# Side-chain swaps in a minibinder against a Novosphingobium GST N-terminal domain-containing protein

Target sequence: MTDPFRPVLYLKSTCPHCLKLRIFLLEAGLLDRFEQRIFTQGDDAEAAIRAELALHFDKVTFPTVQYEPGRFMKDSDAIIAHYAAEAGLDSARLPVFAAYAGSVLPKYMEVRKELNALKQDT

Starting binder sequence: HYFFFNMFRDLAELLRLRRRRRAGKAANDDADDADEADADADDDDDDDEIARLAQRIIEVFEALLRRLQ

Structure prediction before any mutation:
Amino acid sequence: MTDPFRPVLYLKSTCPHCLKLRIFLLEAGLLDRFEQRIFTQGDDAEAAIRAELALHFDKVTFPTVQYEPGRFMKDSDAIIAHYAAEAGLDSARLPVFAAYAGSVLPKYMEVRKELNALKQDT
Amino acid sequence: HYFFFNMFRDLAELLRLRRRRRAGKAANDDADDADEADADADDDDDDDEIARLAQRIIEVFEALLRRLQ
Repeated sequence: MTDPFRPVLYLKSTCPHCLKLRIFLLEAGLLDRFEQRIFTQGDDAEAAIRAELALHFDKVTFPTVQYEPGRFMKDSDAIIAHYAAEAGLDSARLPVFAAYAGSVLPKYMEVRKELNALKQDT
Repeated sequence: HYFFFNMFRDLAELLRLRRRRRAGKAANDDADDADEADADADDDDDDDEIARLAQRIIEVFEALLRRLQ
């Protein structure tokens, strides 16, 4: 008997959308079913992760999931919707996820935009 | 986790760069525009918004730690 496929998450450690997915999966009780392949920009794992995903996508973005052998999905909201539907969950009813995705993430993206703009001025 | 530390670092850097820009703007604008009294009030409101965001990040982080227990 073959073991069931364990889905693989491809994550960038500083990506706020990767954190959004991890918070959802953790609060939904799904995170431990995944193998997590995480890199920090410039570390030893980055090149291998990007090379693997480049076989399947013209543009590599994070997060990405291999949900079945050789089948990949990207876009954090699409991945969340996929697993929420599979589990019969409404992600909006998960309070930690809702707080992060609804109030923290949008404001943090504004901070990043302003920070980048201020760095350009110097 | 790296991301939470990175978020707090970014908030601190934003406050630092905002203060640097305001100090430079005040020096540059003294000759042309002396209406900087409202800038101090606006600075307090902006800093309050960043403090509120930091508090929400802390709450999310603490909630995640409880889930990992």

The site on this GST N-terminal domain-containing protein was largely helical, and the 69-residue binder met it with two helices. Helix 1 ran from the target's Ser13 and Leu19 along the stretch from Tyr108 to Asp121. Helix 2 lay against the target's Val96 to Lys107 segment and reached Ile23, Leu26 and Glu27.

All structures and binding effects described here were computed, not measured. Each trial made one swap in the best design so far, called the reference, and was judged against it.

## Charged positions on both helices

Under E49M, the interface with the target was predicted to become weaker. The binder's Glu49 in helix 2 had sat near the target's Glu110, a pairing of like charges, while methionine found no steady partner. Removing a possible repulsion would ordinarily help, so the contacts did not explain the loss. The starting design remained the reference.

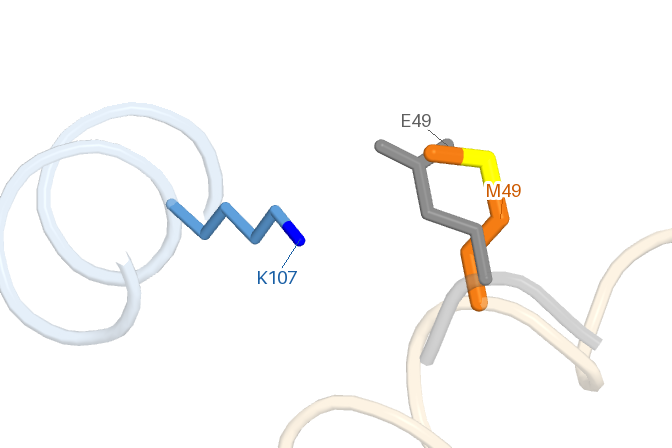
E49M near the target's Lys107, with the old side chain in gray, the new one in orange and target residues in blue. Throughout, dashed lines are the polar contacts of just the one model drawn; only those that persist from model to model count as bonds in the text.

When E13R was made in helix 1, predicted binding went down sharply. The binder's Glu13 had rested against the target's Leu115, and the arginine variant could not be placed on the target with confidence. The charge reversal may have been unfavorable near the target's Lys119.

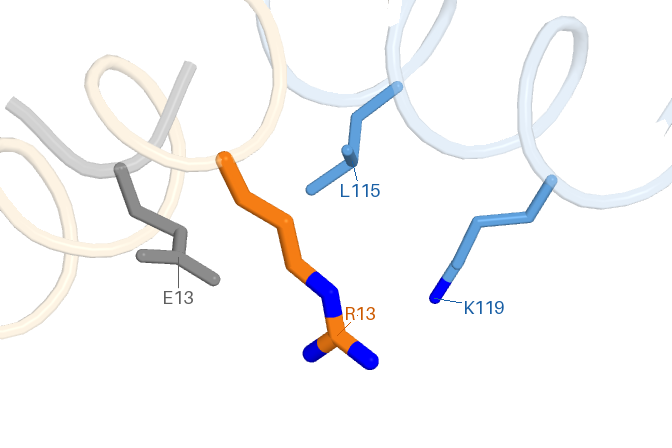
E13R beside the target's Leu115 and Lys119.

The R18Q variant's modelled affinity appeared far lower than that of the reference. Arg18 in binder helix 1 had formed a salt bridge with the target's Glu114, and no reliable complex emerged after the swap. Glutamine can donate hydrogen bonds but has no charge, so loss of the ion pair was a plausible cause.

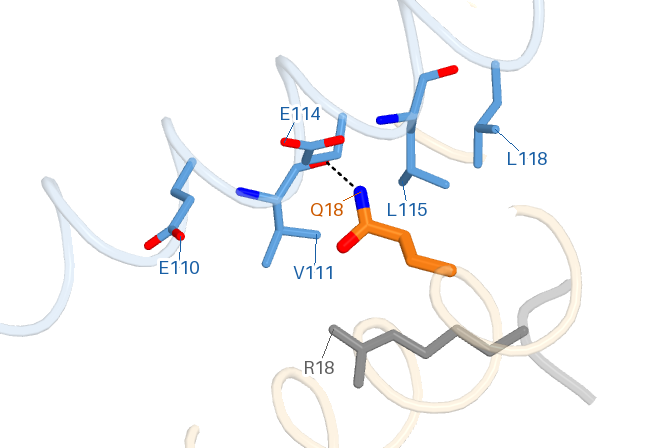
R18Q with the target's Glu110, Val111, Glu114, Leu115 and Leu118.

By the model's reckoning, D38E bound about as well as the reference, and it was not kept. Neither aspartate nor glutamate at this helix 2 position held a steady contact with the target. Elsewhere, the binder's Arg56 gained a hydrogen bond to the target's Ser103, while its Arg21 lost contact with the target's Leu118.

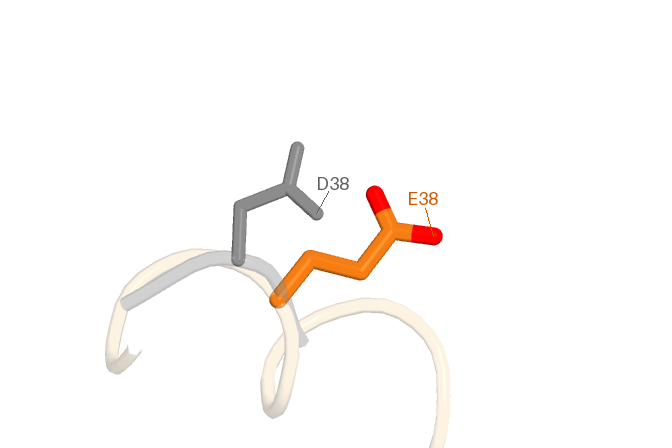
D38E, with the old binder laid onto the new pose and no target residue close enough to draw.

## The hydrophobic face and its rim

Under L53Q, the computed interface became much weaker. Leu53 in binder helix 2 had nestled against the target's Val104 and Lys107, whereas the variant's placement was uncertain. A polar amide was probably a poor match for a surface formed by valine and the hydrocarbon portion of lysine.

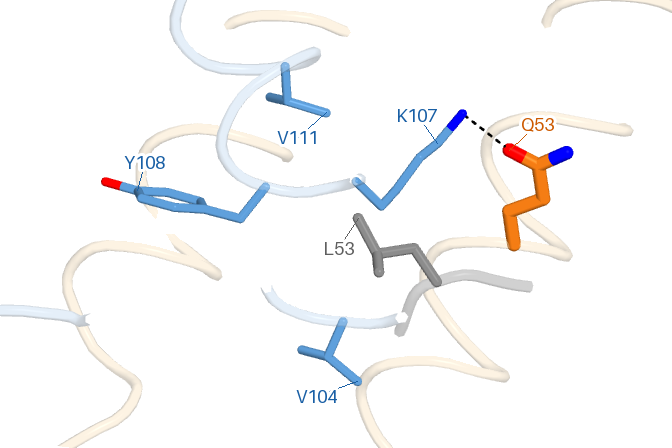
L53Q among the target's Val104, Lys107, Tyr108 and Val111.

With F4L in helix 1, predicted binding went down. The binder's Phe4 had leaned on the target's Leu19, and the smaller leucine kept no steady contact, suggesting that the ring's reach mattered. In helix 2, the binder's Phe61 picked up the target's Leu19, Arg56 engaged the target's Ser103 and Val104, and Ala63 left the target's Val96. These shifts evidently did not compensate.

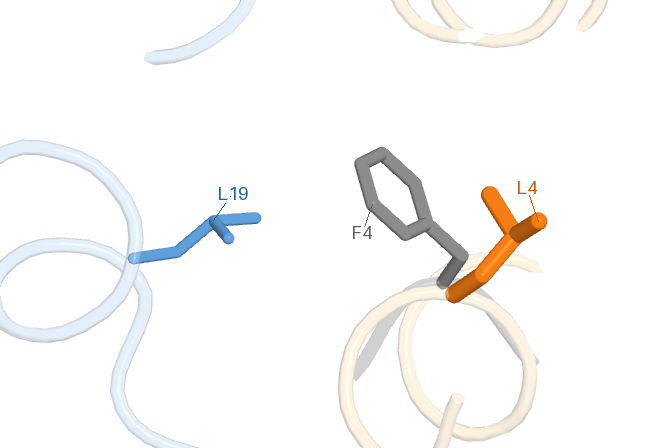
F4L next to the target's Leu19.

The E13Y variant seemed, in the model, to have far lower affinity than the reference. The contact between the binder's Glu13 and the target's Leu115 gave way to a poorly defined complex. Since neutral tyrosine and positive arginine both fared badly, the position may have needed its negative charge or had little tolerance for larger side chains.

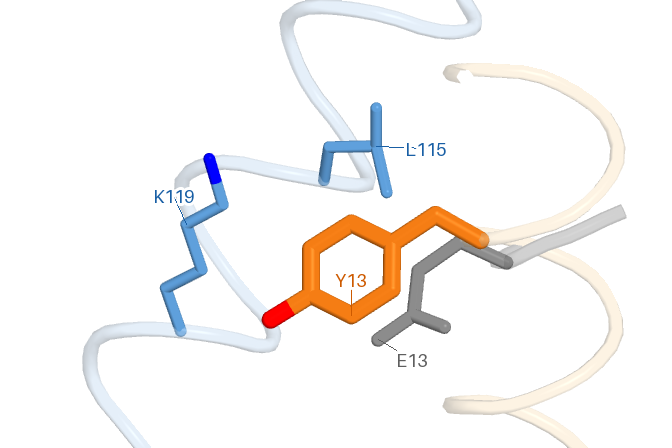
E13Y beside the target's Leu115 and Lys119.

The model rated I57V a weaker binder than the reference. Ile57 in binder helix 2 had touched the target's Val104, and the valine variant had no dependable bound arrangement. Valine keeps the branching of isoleucine but is one carbon smaller, which may have left this hydrophobic contact underfilled.

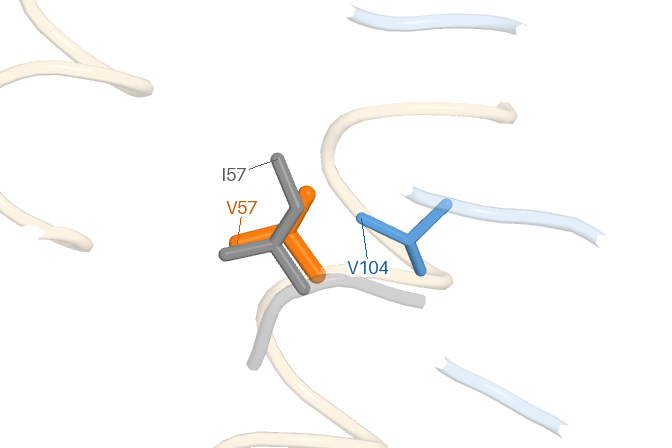
I57V opposite the target's Val104.

Under M7L, the interface was predicted to weaken greatly. Met7 in binder helix 1 had lain against the target's Tyr108, but with leucine the binder's position could not be established. Both residues are hydrophobic, so shape was the likelier cause: slender, flexible methionine can fit beside a ring where branched leucine may not.

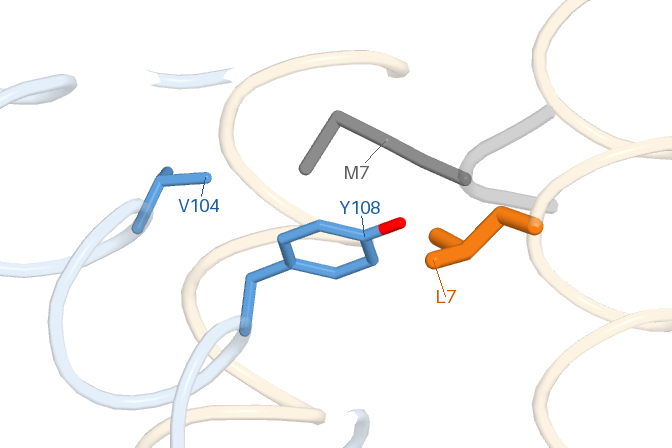
M7L, with the variant laid onto the earlier design's pose, near the target's Val104 and Tyr108.

Making L14Y in helix 1 lowered computed binding. The binder's Leu14 had contacted the target's Val111, Glu114 and Leu115. Tyrosine kept these partners, reached Leu118 and hydrogen-bonded to Glu114. Elsewhere, the binder's Met7 gained the target's Leu19 and its Glu49 no longer lay near the target's Glu110, but its Arg18 lost the salt bridge to the target's Glu114. That loss may have outweighed the added contacts.

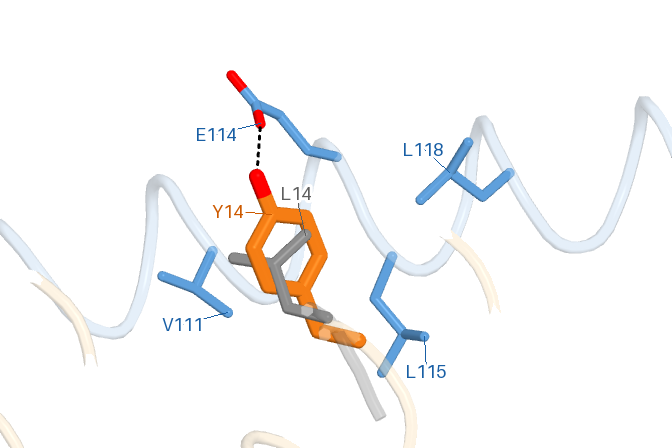
L14Y among the target's Val111, Glu114, Leu115 and Leu118.

The A63V variant's predicted affinity came out lower than that of the reference. Valine, like alanine at this helix 2 position, touched the target's Val96. However, the binder's Val60 lost the target's Tyr100, while its Arg56 gained a hydrogen bond to the target's Ser103. Valine branches close to the backbone and suits helices less well, so it may have disturbed the neighboring packing.

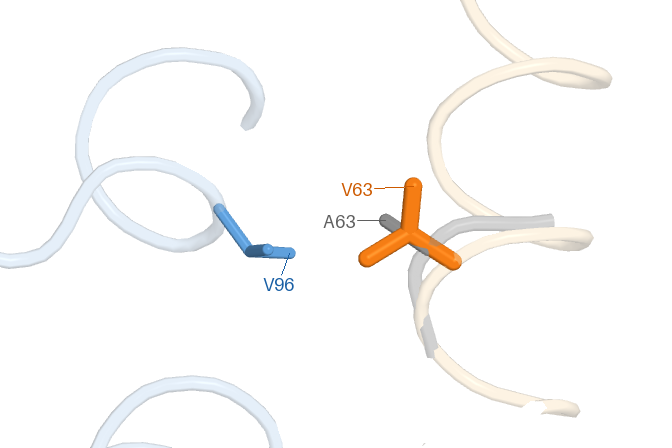
A63V against the target's Val96.

By the model's estimate, A63L was about as good a binder as the reference, and it was not carried forward. Leucine preserved the contact with the target's Val96 without adding another partner. Its acceptance suggested that valine's difficulty had been shape rather than bulk.

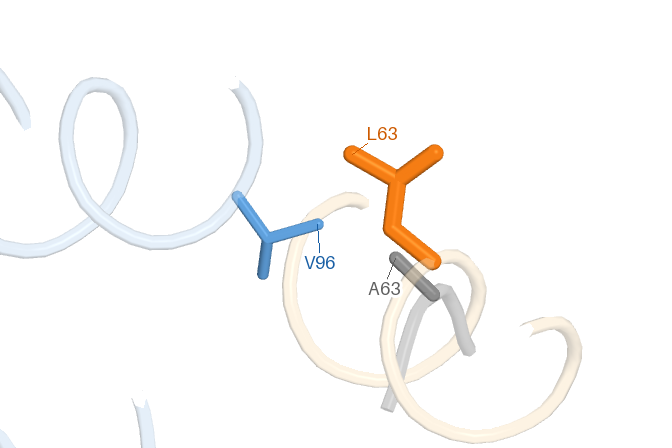
A63L against the target's Val96.

## The C-terminal part of helix 1

Under R21L, the modelled interface became far weaker. The binder's Arg21 had lain along the target's Leu118 and formed a salt bridge with Asp121, while the variant yielded no trustworthy complex. Leucine could offer hydrocarbon surface, but presumably lacked the reach or charge suited to this edge of the site.

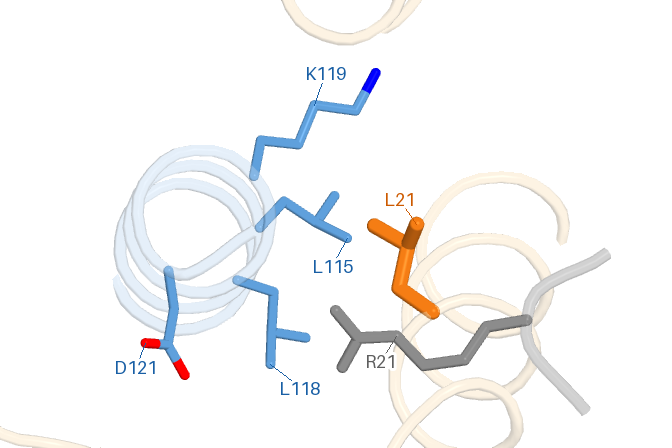
R21L with the target's Leu115, Leu118, Lys119 and Asp121.

When R18K was made, predicted binding fell steeply. Lysine retained the charge with which the binder's Arg18 had paired with the target's Glu114, yet the binding mode became uncertain. Taken with R18Q, this implied that charge alone was insufficient, and that arginine's length or broad hydrogen-bonding group mattered too.

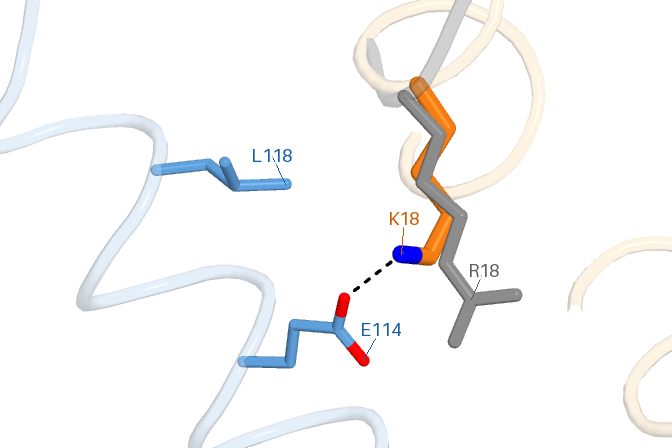
R18K near the target's Glu114 and Leu118.

## Along helix 2

The L64F variant's computed affinity appeared higher than that of the reference. The binder's Leu64 had contacted the target's Ile23 and Val96. Phenylalanine gave up Val96 and settled against Arg22, Ile23 and Leu26, while the binder's Arg67 also gained contact with the target's Leu26. The broad ring probably covered this target helix more fully. The L64F design became the reference.

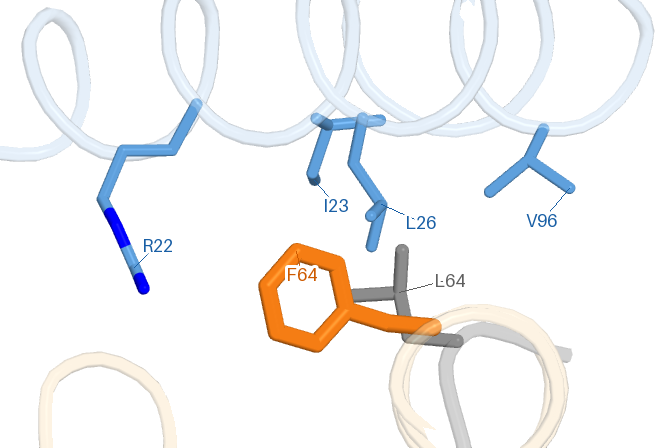
L64F among the target's Arg22, Ile23, Leu26 and Val96.

The model judged E49K, added to L64F, a much weaker binder than the new reference. The binder's Glu49 had only grazed the target's Lys107, and the lysine variant could not be positioned reliably. Methionine had also been unfavorable here, though less so and in the earlier design. Both results fitted a loose attraction to Lys107 that methionine removed and lysine turned into repulsion.

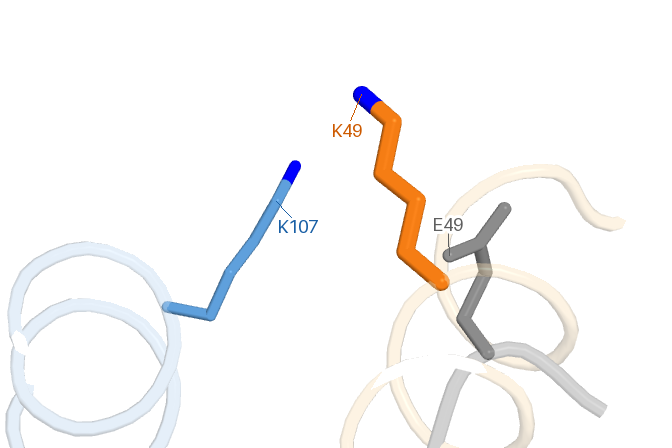
E49K near the target's Lys107.

Under R56E, the interface was predicted to become far stronger. In the reference, the binder's Arg56 had merely brushed the target's Ser103 and Val104, and in the starting design it had sat near the like-charged Lys107. Glutamate formed a hydrogen bond to Ser103 and a salt bridge with Lys107. Charge pairing was the likely source of the gain, since arginine had bonded to Ser103 in earlier variants that did not improve. The swap was kept.

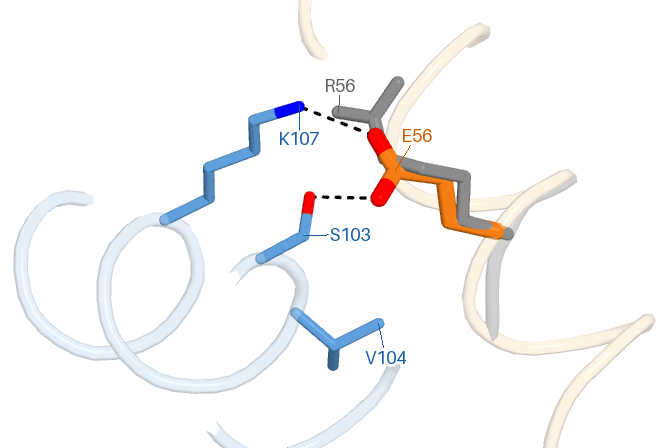
R56E with the target's Ser103, Val104 and Lys107.

## The whole interface

The best design was L64F+R56E. It was predicted to bind far better than the starting design, and its interface was modelled with confidence.

Final binder sequence: HYFFFNMFRDLAELLRLRRRRRAGKAANDDADDADEADADADDDDDDDEIARLAQEIIEVFEAFLRRLQ

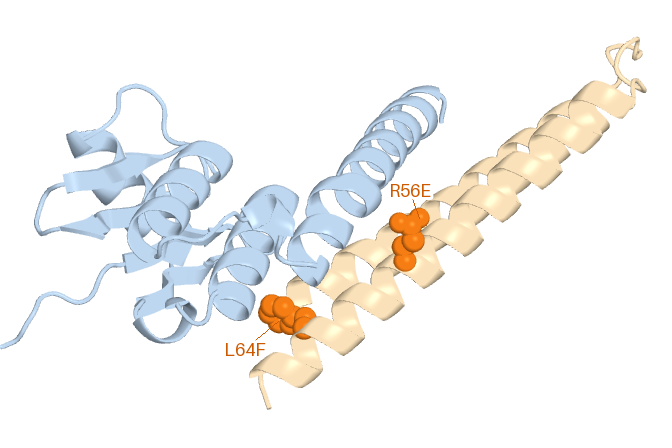
The final complex, with the target in pale blue, the binder in pale orange and the swapped side chains Glu56 and Phe64 as orange spheres.

The predictions favored a closely fitted hydrophobic face. On the binder, this meant an aromatic Phe4 at the target's Leu19, a flexible Met7 at Tyr108, Leu14 at Val111 and Leu115, and Leu53 and Ile57 around Val104. An aromatic ring at binder position 64 suited the target's Arg22, Ile23 and Leu26, while position 63 accepted alanine or leucine.

Around that face, the predictions favored complementary charge: the binder's Arg18 opposite the target's Glu114, and its Glu56 and, more loosely, Glu49 near the target's Lys107. The binder's Glu13 and Arg21 were also best retained, although Arg21 kept only its contact with the target's Leu118 in the final complex.

The computed outcomes argued against positive charge on the binder near the target's Lys107, a polar amide at binder position 53, smaller side chains at 4 and 57, tyrosine at 14 and valine at 63. They also disfavored leucine for Met7 and lysine for Arg18, where this target appeared to need a particular shape as well as matching chemistry.